Student: The target is a mobilisation domain-containing protein from Bacillota bacteria, possibly just one domain of it, and the binder is a 69-residue minibinder.

Target sequence: MNNRTEQFHFFATPEEAKLIRDREKEIGILNESAYLRKMAIDGYLIQMDLSDVKEAVRLLGITSSNMNQYAKKANETGSIYKEDIDDIRLHQEELWKVMKEILKRLSTI

Starting binder: SVLEDLLRFPEILFKTIKDLLELLKEFAKKYHPPFRFSDSGGFSDDLLFFKGEEDVEAFKKAFIALLKR

A model of the two together, with the target as the first chain:
Amino acid sequence: MNNRTEQFHFFATPEEAKLIRDREKEIGILNESAYLRKMAIDGYLIQMDLSDVKEAVRLLGITSSNMNQYAKKANETGSIYKEDIDDIRLHQEELWKVMKEILKRLSTI
Amino acid sequence: SVLEDLLRFPEILFKTIKDLLELLKEFAKKYHPPFRFSDSGGFSDDLLFFKGEEDVEAFKKAFIALLKR
């Protein structure tokens, strides 16, 4: 025998209340408590840490800037320098590693 | 050539990052919670609500596809 003896109380703005009621009608649920229990128990609320995505965007900007600088140097000197190529490769490899770590994290949440 | 390979690698990398950002944006819009948790204000990009396991699996599967590049 499952007795529901616990209560939860919260306030909602008029707009939030309208959204909740609209979703109940859309799904055809007549029991508000049953709807709220289902969403709270079976729903997945995930807050994503985007710090690694922001780092990848930062590294992308640096990589793009460096490539422009090396292209300018090559035009000015008429030469492509090994140290510049090596630097480009290192930055690209770092960015690829960061991006793969992000994708791995997102694919296993 | 080495130079051609080097230039092609950045293109794939940039596109994958762009696709990653677009997927995050699309999923944030699709799985926006029914209400904002207050405070930090990071709503659509930082907070996702999935109605069930099927939606979580769809999310994961999209990034697995990018990971295989």
């Amino acid at each position: 025998m499952n007795n529901r003896t616990e209560q939860f109380h919260f306030f909602a703005t008029p707009e939030e209340a309208k959204l909740i009621r609209d979703r109940e009608k859309e799904i055809g649920i007549l029991n508000e408590s049953a709807y709220l229990r289902k969403m709270a128990i079976d729903g997945y609320l995930i807050q994503m840490d985007l710090s690694d995505v922001k780092e990848a965007v930062r590294l992308l900007g640096i990589t793009s800037s460096n490539m422009n600088q090396y292209a300018k140097k090559a035009n000015e000197t008429g030469s492509i320098y090994k140290e510049d190529i090596d630097d480009i490769r290192l930055h690209q490899e770092e960015l690829w590693k960061v991006m793969k770590e992000i994708l791995k994290r997102l694919s296993t949440i | 050539s080495v130079l051609e390979d080097l230039l092609r690698f950045p293109e794939i990398l940039f596109k994958t990052i762009k696709d990653l950002l677009e997927l995050l944006k699309e999923f944030a819009k699709k799985y926006h919670p029914p209400f904002r948790f207050s405070d930090s204000g990071g709503f659509s990009d930082d907070l996702l609500f999935f109605k069930g396991e099927e939606d979580v699996e769809a999310f994961k599967k999209a990034f697995i596809a990018l990971l295989k590049r």

What is the site like?

Tutor: It is a largely hydrophobic helical surface beside an exposed strand, target Y44 to M48. The binder lays two helices against the target and pairs its own strand with that one. All structures and binding effects here are computer predictions, not measurements. Each mutant is compared with the parent, the best design so far.

Student: Is F50W predicted to mature affinity?

Tutor: No, predicted affinity erodes sharply. Binder F50, on the strand, makes a backbone hydrogen bond with target Y44 and packs against Y44 and I46. With tryptophan, no reliable bound arrangement emerges. The larger ring probably cannot fit without disturbing the strand pairing.

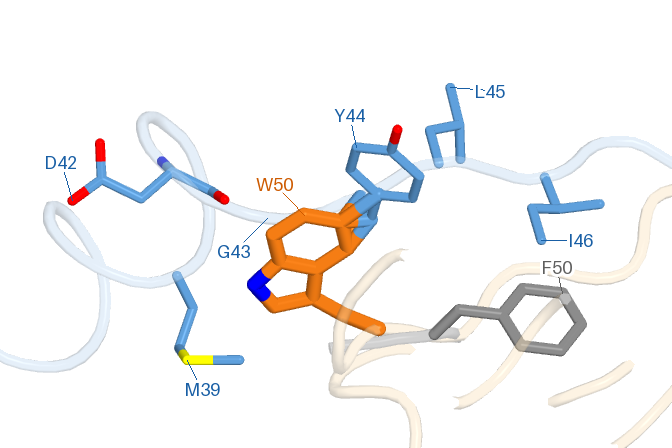
F50W near target Y44, L45 and I46, with the old side chain gray, the new one orange and target residues blue. Dashes in these pictures mark polar contacts in a single prediction; a bond that most other predictions lack is treated as absent in the text.

Student: Compare P33V/D45R/L67D with the parent: which is expected to bind more tightly?

Tutor: The parent, by far, and the mutant's placement is uncertain. Binder loop residue P33 and strand residue D45 only graze target L45 and L50, respectively, while L67 in the second helix rests on target K100 and L103. Putting a charge against that leucine could be costly, but the three replacements cannot be separated.

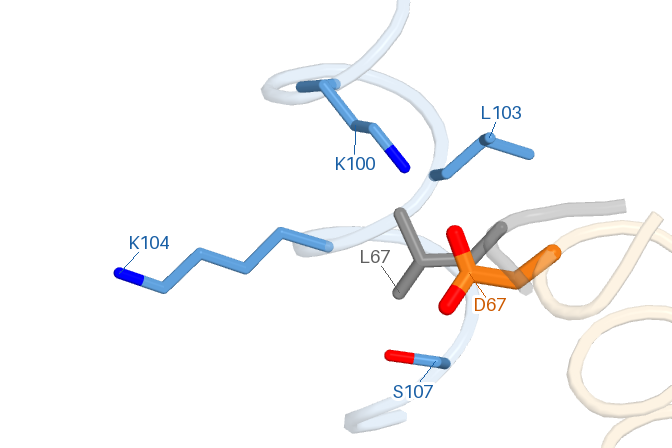
L67D with target K100, L103, K104 and S107.

Student: Would K60R be predicted to bind better or worse than the parent?

Tutor: Better. Binder K60, in the second helix, lies against target S107, T108 and I109. Arginine gives up T108, keeps the others and hydrogen-bonds to the I109 backbone. Its longer reach and additional donors plausibly suit the end of the target chain. K60R is carried forward.

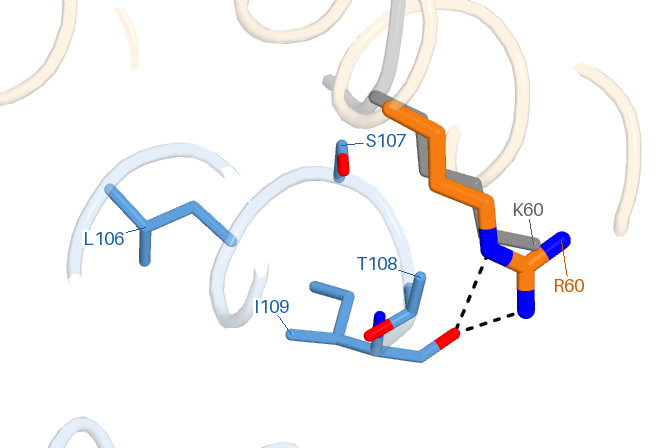
K60R with target S107, T108 and I109.

Student: Is L21S/L66E expected to keep, gain or lose binding?

Tutor: It is likely to lose a great deal, and no trustworthy complex forms in the model. Binder L21 in the first helix touches target V57, and L66 in the second touches target L103. Both replacements put polar groups against nonpolar partners, so either or both may be responsible.

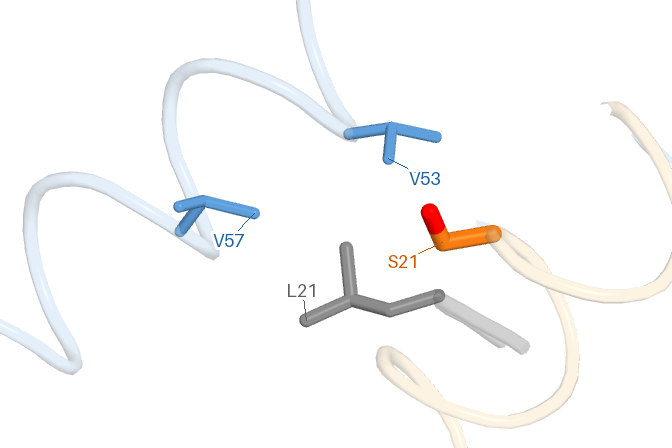
L21S with target V53 and V57.

Student: Describe the predicted binding of L47M/R60E/I64L relative to the parent.

Tutor: It is far weaker, with no dependable docking. In the parent, binder L47 sits against target L45 and Q47, binder I64 against target S107, and binder R60 bonds to the target I109 backbone. Glutamate cannot donate that hydrogen bond and reverses the charge, making it a suspect, though nothing isolates it.

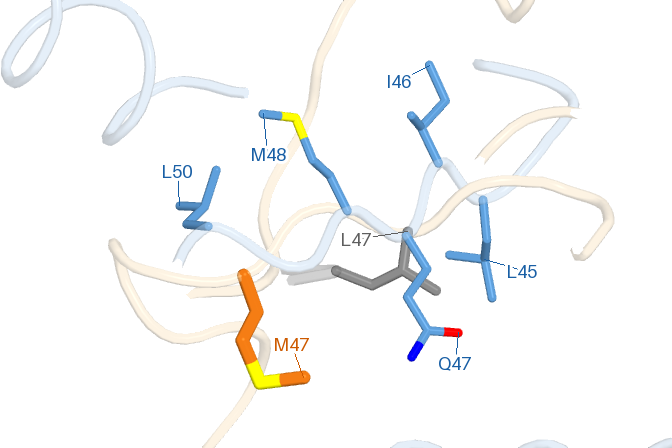
L47M with target L45, Q47 and M48.

Student: Estimate whether P34V/D46P improves, impairs or maintains binding.

Tutor: It likely impairs it severely. Binder loop position 34 loses its contact with target R23. On the strand, P46 retains D46's backbone bond and packing with target M48, and adds a bond to target Q47 and contact with L50. Other contacts appear nearby, but binder F59 and R60 lose packing on target L106 and I109, respectively. Proline often strains a strand and might shift the binder, though the contacts hardly explain so large a drop.

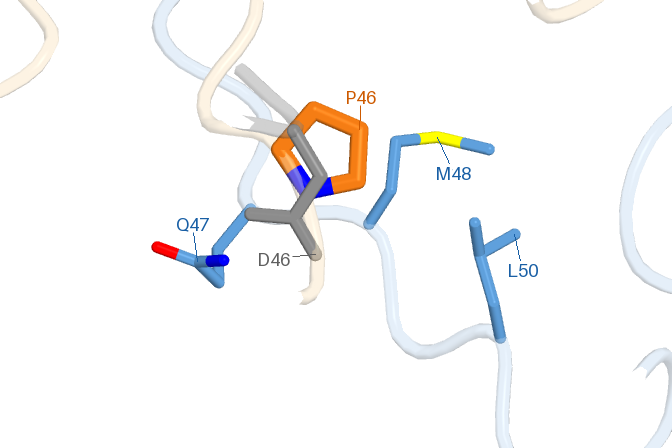
D46P with target Q47, M48 and L50.

Student: Would L7F/P10Q count as affinity-maturing in the predictions?

Tutor: Yes, predicted affinity rises. Both sit in the binder's first helix. L7 has no stable partner, whereas F7 reaches target M67 and A71. P10 rests against target M67 and Q92; Q10 packs with T63 and M67 and hydrogen-bonds to S64, Q92 and the L60 backbone.

Binder V2, L6 and I17 also gain contacts, while I12 and F63 lose some. An aromatic ring on a nonpolar patch and an amide among polar groups both make sense, so neither gets sole credit. Both join the parent.

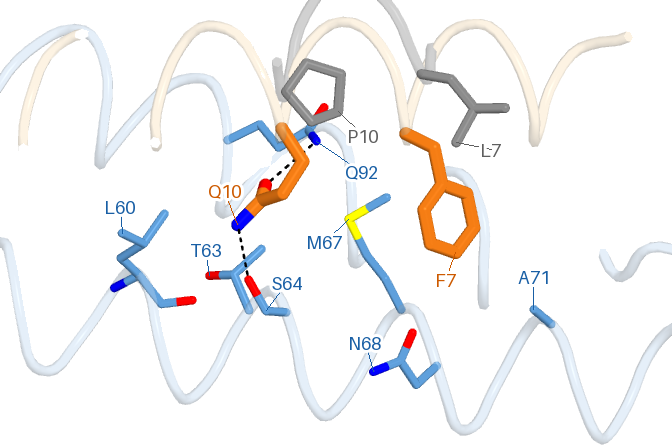
L7F/P10Q with target L60, T63, S64, M67, A71 and Q92.

Student: Which should bind more tightly, F63I or the parent?

Tutor: Neither; they look equivalent in the predictions. In the binder's second helix, isoleucine keeps phenylalanine's contacts with target L106 and S107 and adds L103. Binder L20 shifts from target I102 to L103, while binder L24 and D46 lose some packing. The ring seems dispensable if the position stays hydrophobic. The parent keeps F63.

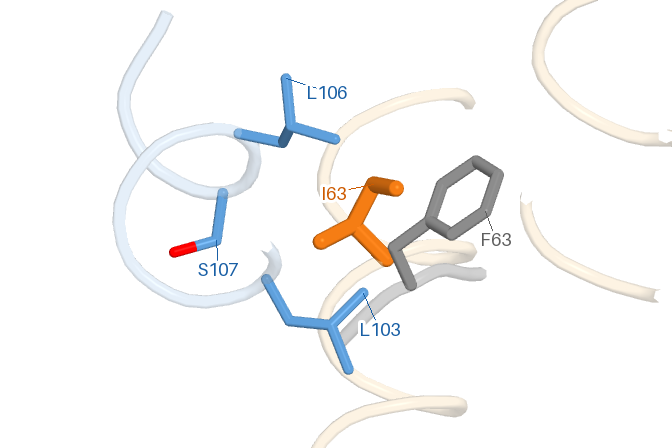
F63I with target L103, L106 and S107.

Student: Should S1E/S44G/L47I bind better or worse than the parent?

Tutor: Worse, by prediction. Binder position 1 has no lasting target contact either way, loop position 44 loses a faint touch on target Q47, and I47 meets target L45 and Q47 just as leucine does. These small differences do not explain the decline.

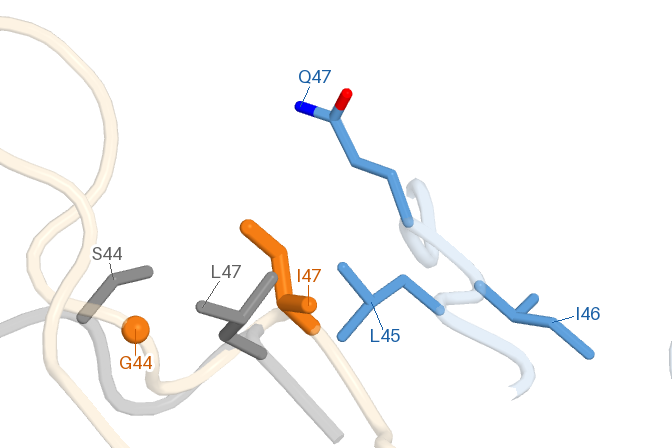
S44G/L47I with target L45, I46 and Q47.

Student: Do the predictions have H32P/D45E/D46L keeping, gaining or losing binding?

Tutor: Gaining. Binder loop position 32 stays off the target. On the strand, D45 has no steady partner, but the longer E45 hydrogen-bonds to target Q47. Binder L46 preserves the backbone bond and packing with target M48 and extends to L50, neighbours that plausibly suit leucine better than aspartate. Binder L20 gains target L103, while binder L24 loses target V53. The individual contributions are unresolved, and all three replacements are carried forward.

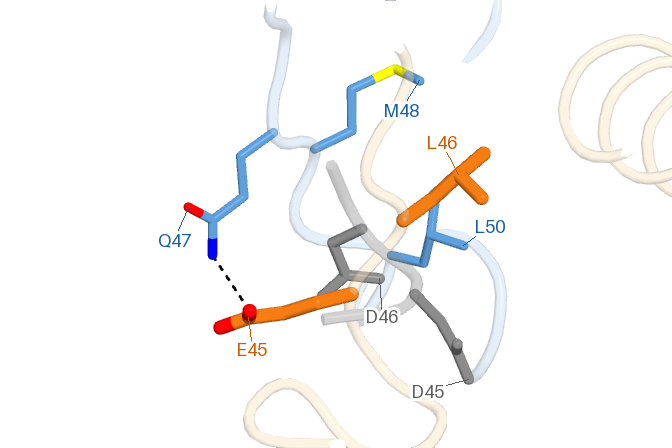
D45E/D46L with target Q47, M48 and L50.

Student: How does F14A/L47I bind in the model, compared with the parent?

Tutor: About as the parent does. Alanine at binder position 14, in the first helix, still touches target L60, and binder I47 keeps target L45 and Q47. Binder L24 picks up target L50. The large ring at 14 appears unnecessary, at least in this pairing. The parent is unchanged.

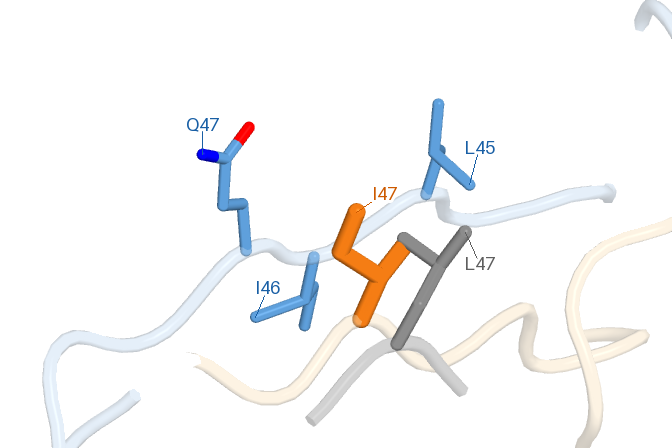
L47I with target L45, I46 and Q47.

Student: What is the estimate for E53D: binding improved, impaired or maintained?

Tutor: Likely maintained. At binder position 53 in the second helix, either acid packs against target Y44 and hydrogen-bonds to it, so the shorter one apparently reaches well enough. Binder Q10 loses its bond to the target L60 backbone without evident cost. E53 stays.

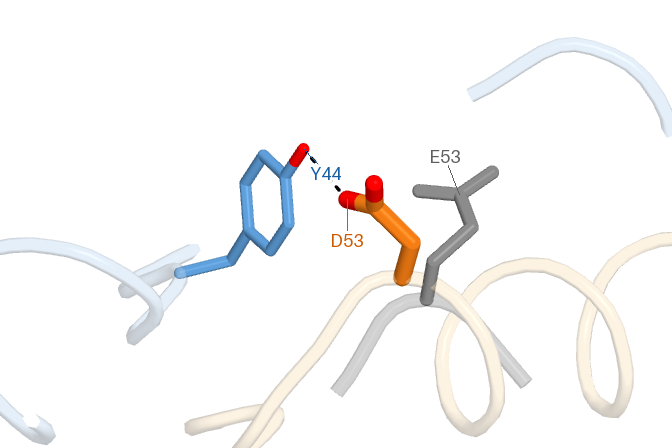
E53D with target Y44.

Student: Is L21I/G41D expected to mature affinity?

Tutor: No, predicted affinity stays flat. Binder L21 only brushes target V53 and V57, while isoleucine settles against V53. Binder loop position 41 makes no steady contact as either residue, and binder L67 gains target K104. Exchanging similar hydrophobic side chains at this edge seems to matter little, and the parent stands.

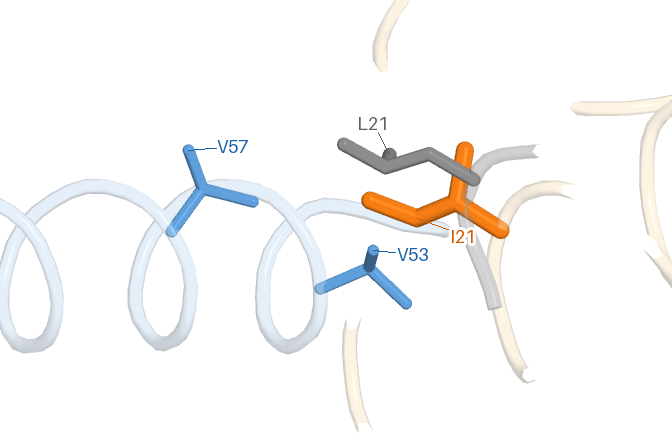
L21I with target V53 and V57.

Student: Between I17L and the parent, which is the tighter predicted binder?

Tutor: Neither stands out. Binder I17, in the first helix, nestles among target A56, L60, L95 and M99. Leucine trades L95 for V57. Binder L24 gains target L106, and binder Q10 drops its bond to the target L60 backbone. This greasy pocket appears to accept either shape, so I17 remains.

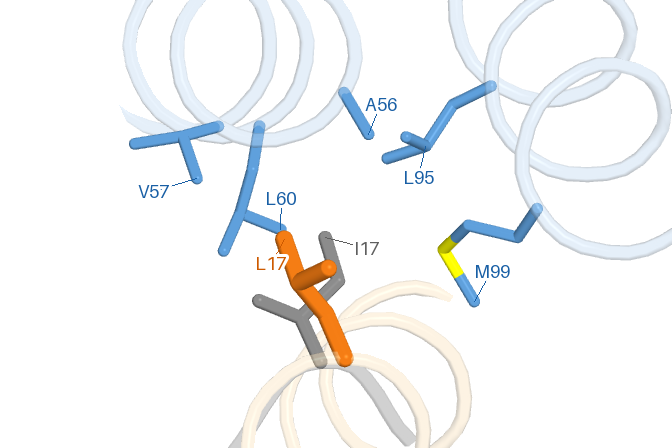
I17L with target A56, V57, L60, L95 and M99.

Student: Would G41D/L47I be expected to bind better or worse?

Tutor: About the same. Binder D41 finds no stable partner, and I47 preserves leucine's contacts with target L45 and Q47. Binder L24 and S44 gain target L50 and S51, respectively, while Q10's bond to the target L60 backbone lapses. The strand again seems to tolerate isoleucine, but neither replacement is adopted.

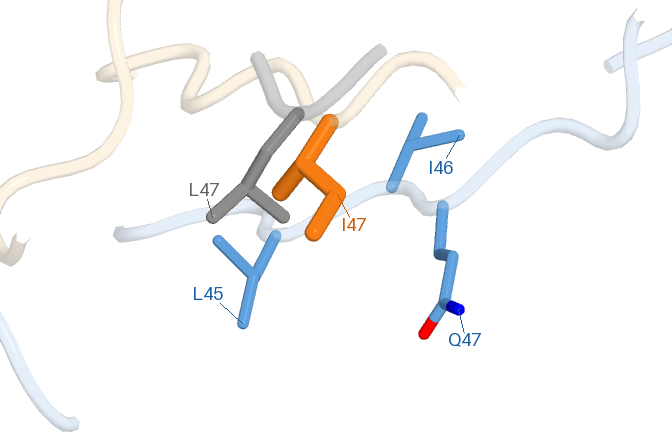
L47I with target L45, I46 and Q47.

Student: Is I17L/G41D likely to keep, gain or lose binding?

Tutor: Likely to keep it. Binder L17 again swaps target L95 for V57, with the same changes at binder L24 and Q10 as I17L alone. Binder D41 still has no lasting contact, which presumably explains why it adds nothing. The parent carries on.

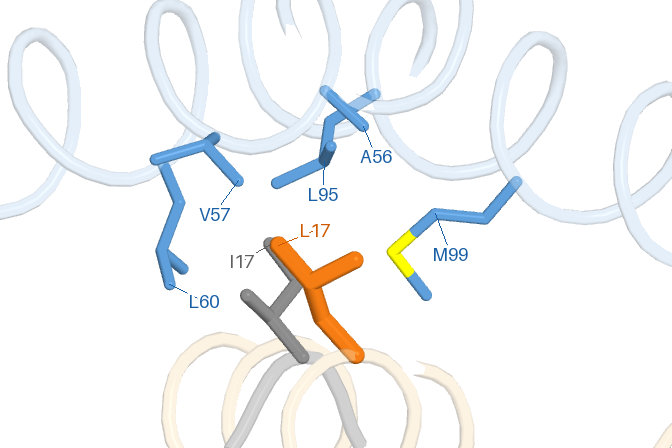
I17L with target A56, V57, L60, L95 and M99.

Student: Describe how S44G is predicted to bind beside the parent.

Tutor: Much as the parent does. Binder loop residue S44 skims target M48 and K54, whereas glycine forms a backbone hydrogen bond with target L50. Binder L67 gains a bond to target K100, and Q10 loses its bond to the target L60 backbone. Extra hydrogen bonds need not bring a net gain, and S44 stays.

Since S44G and L47I each appear tolerated, the decline with S1E/S44G/L47I may reflect S1E, the combination or that earlier parent.

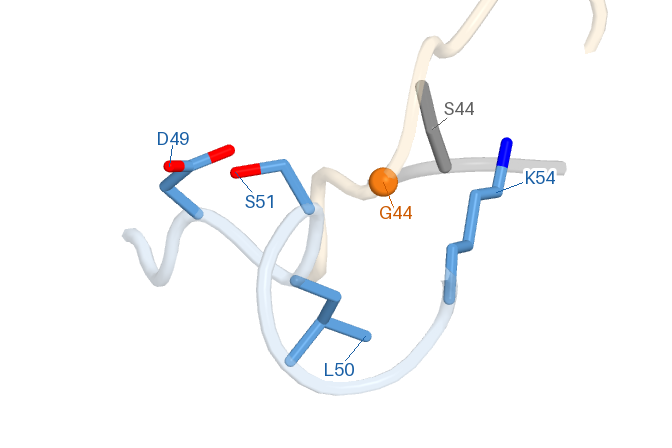
S44G with target D49, L50, S51 and K54.

Student: Which design is best overall?

Tutor: The one carrying L7F/P10Q/H32P/D45E/D46L/K60R. It is predicted to bind far better than the starting design, with a confidently modelled interface.

Final binder: SVLEDLFRFQEILFKTIKDLLELLKEFAKKYPPPFRFSDSGGFSELLLFFKGEEDVEAFRKAFIALLKR

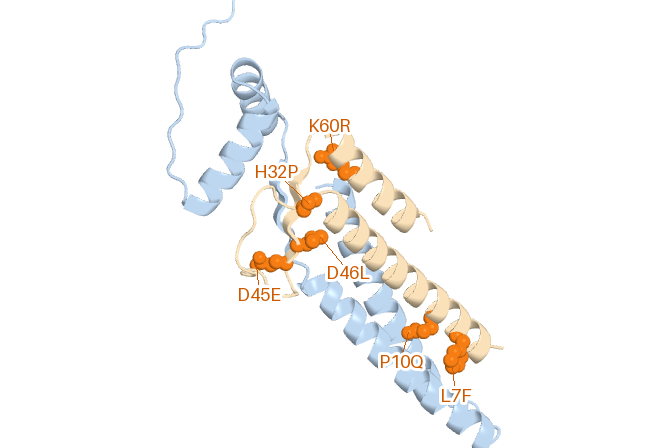
The whole final complex, with the target pale blue, the binder pale orange and side chains that differ from the start as orange spheres.

Student: What does this target want from a binder?

Tutor: The predictions favor three contact regions. The binder's first helix presents hydrophobic side chains: F7 toward target M67 and A71, F9 and L13 toward target W96, and isoleucine or leucine at 17 toward target L60 and M99. Among them, binder Q10 offers an amide to target S64 and Q92.

The binder's strand pairs with target Y44, I46 and M48 through its backbone. The favored version has glutamate at 45 for target Q47, leucine at 46, leucine or isoleucine at 47, and phenylalanine at 50.

The binder's second helix supplies either acid at 53 for target Y44, arginine at 60 for the target I109 backbone, and hydrophobic residues at 59, 63, 66 and 67 along target L103 and L106.

The predictions argue against tryptophan at binder position 50. Less certainly, because these come only in combinations, they disfavor proline at 46, glutamate at 60, and polar or charged side chains at 21, 66 and 67.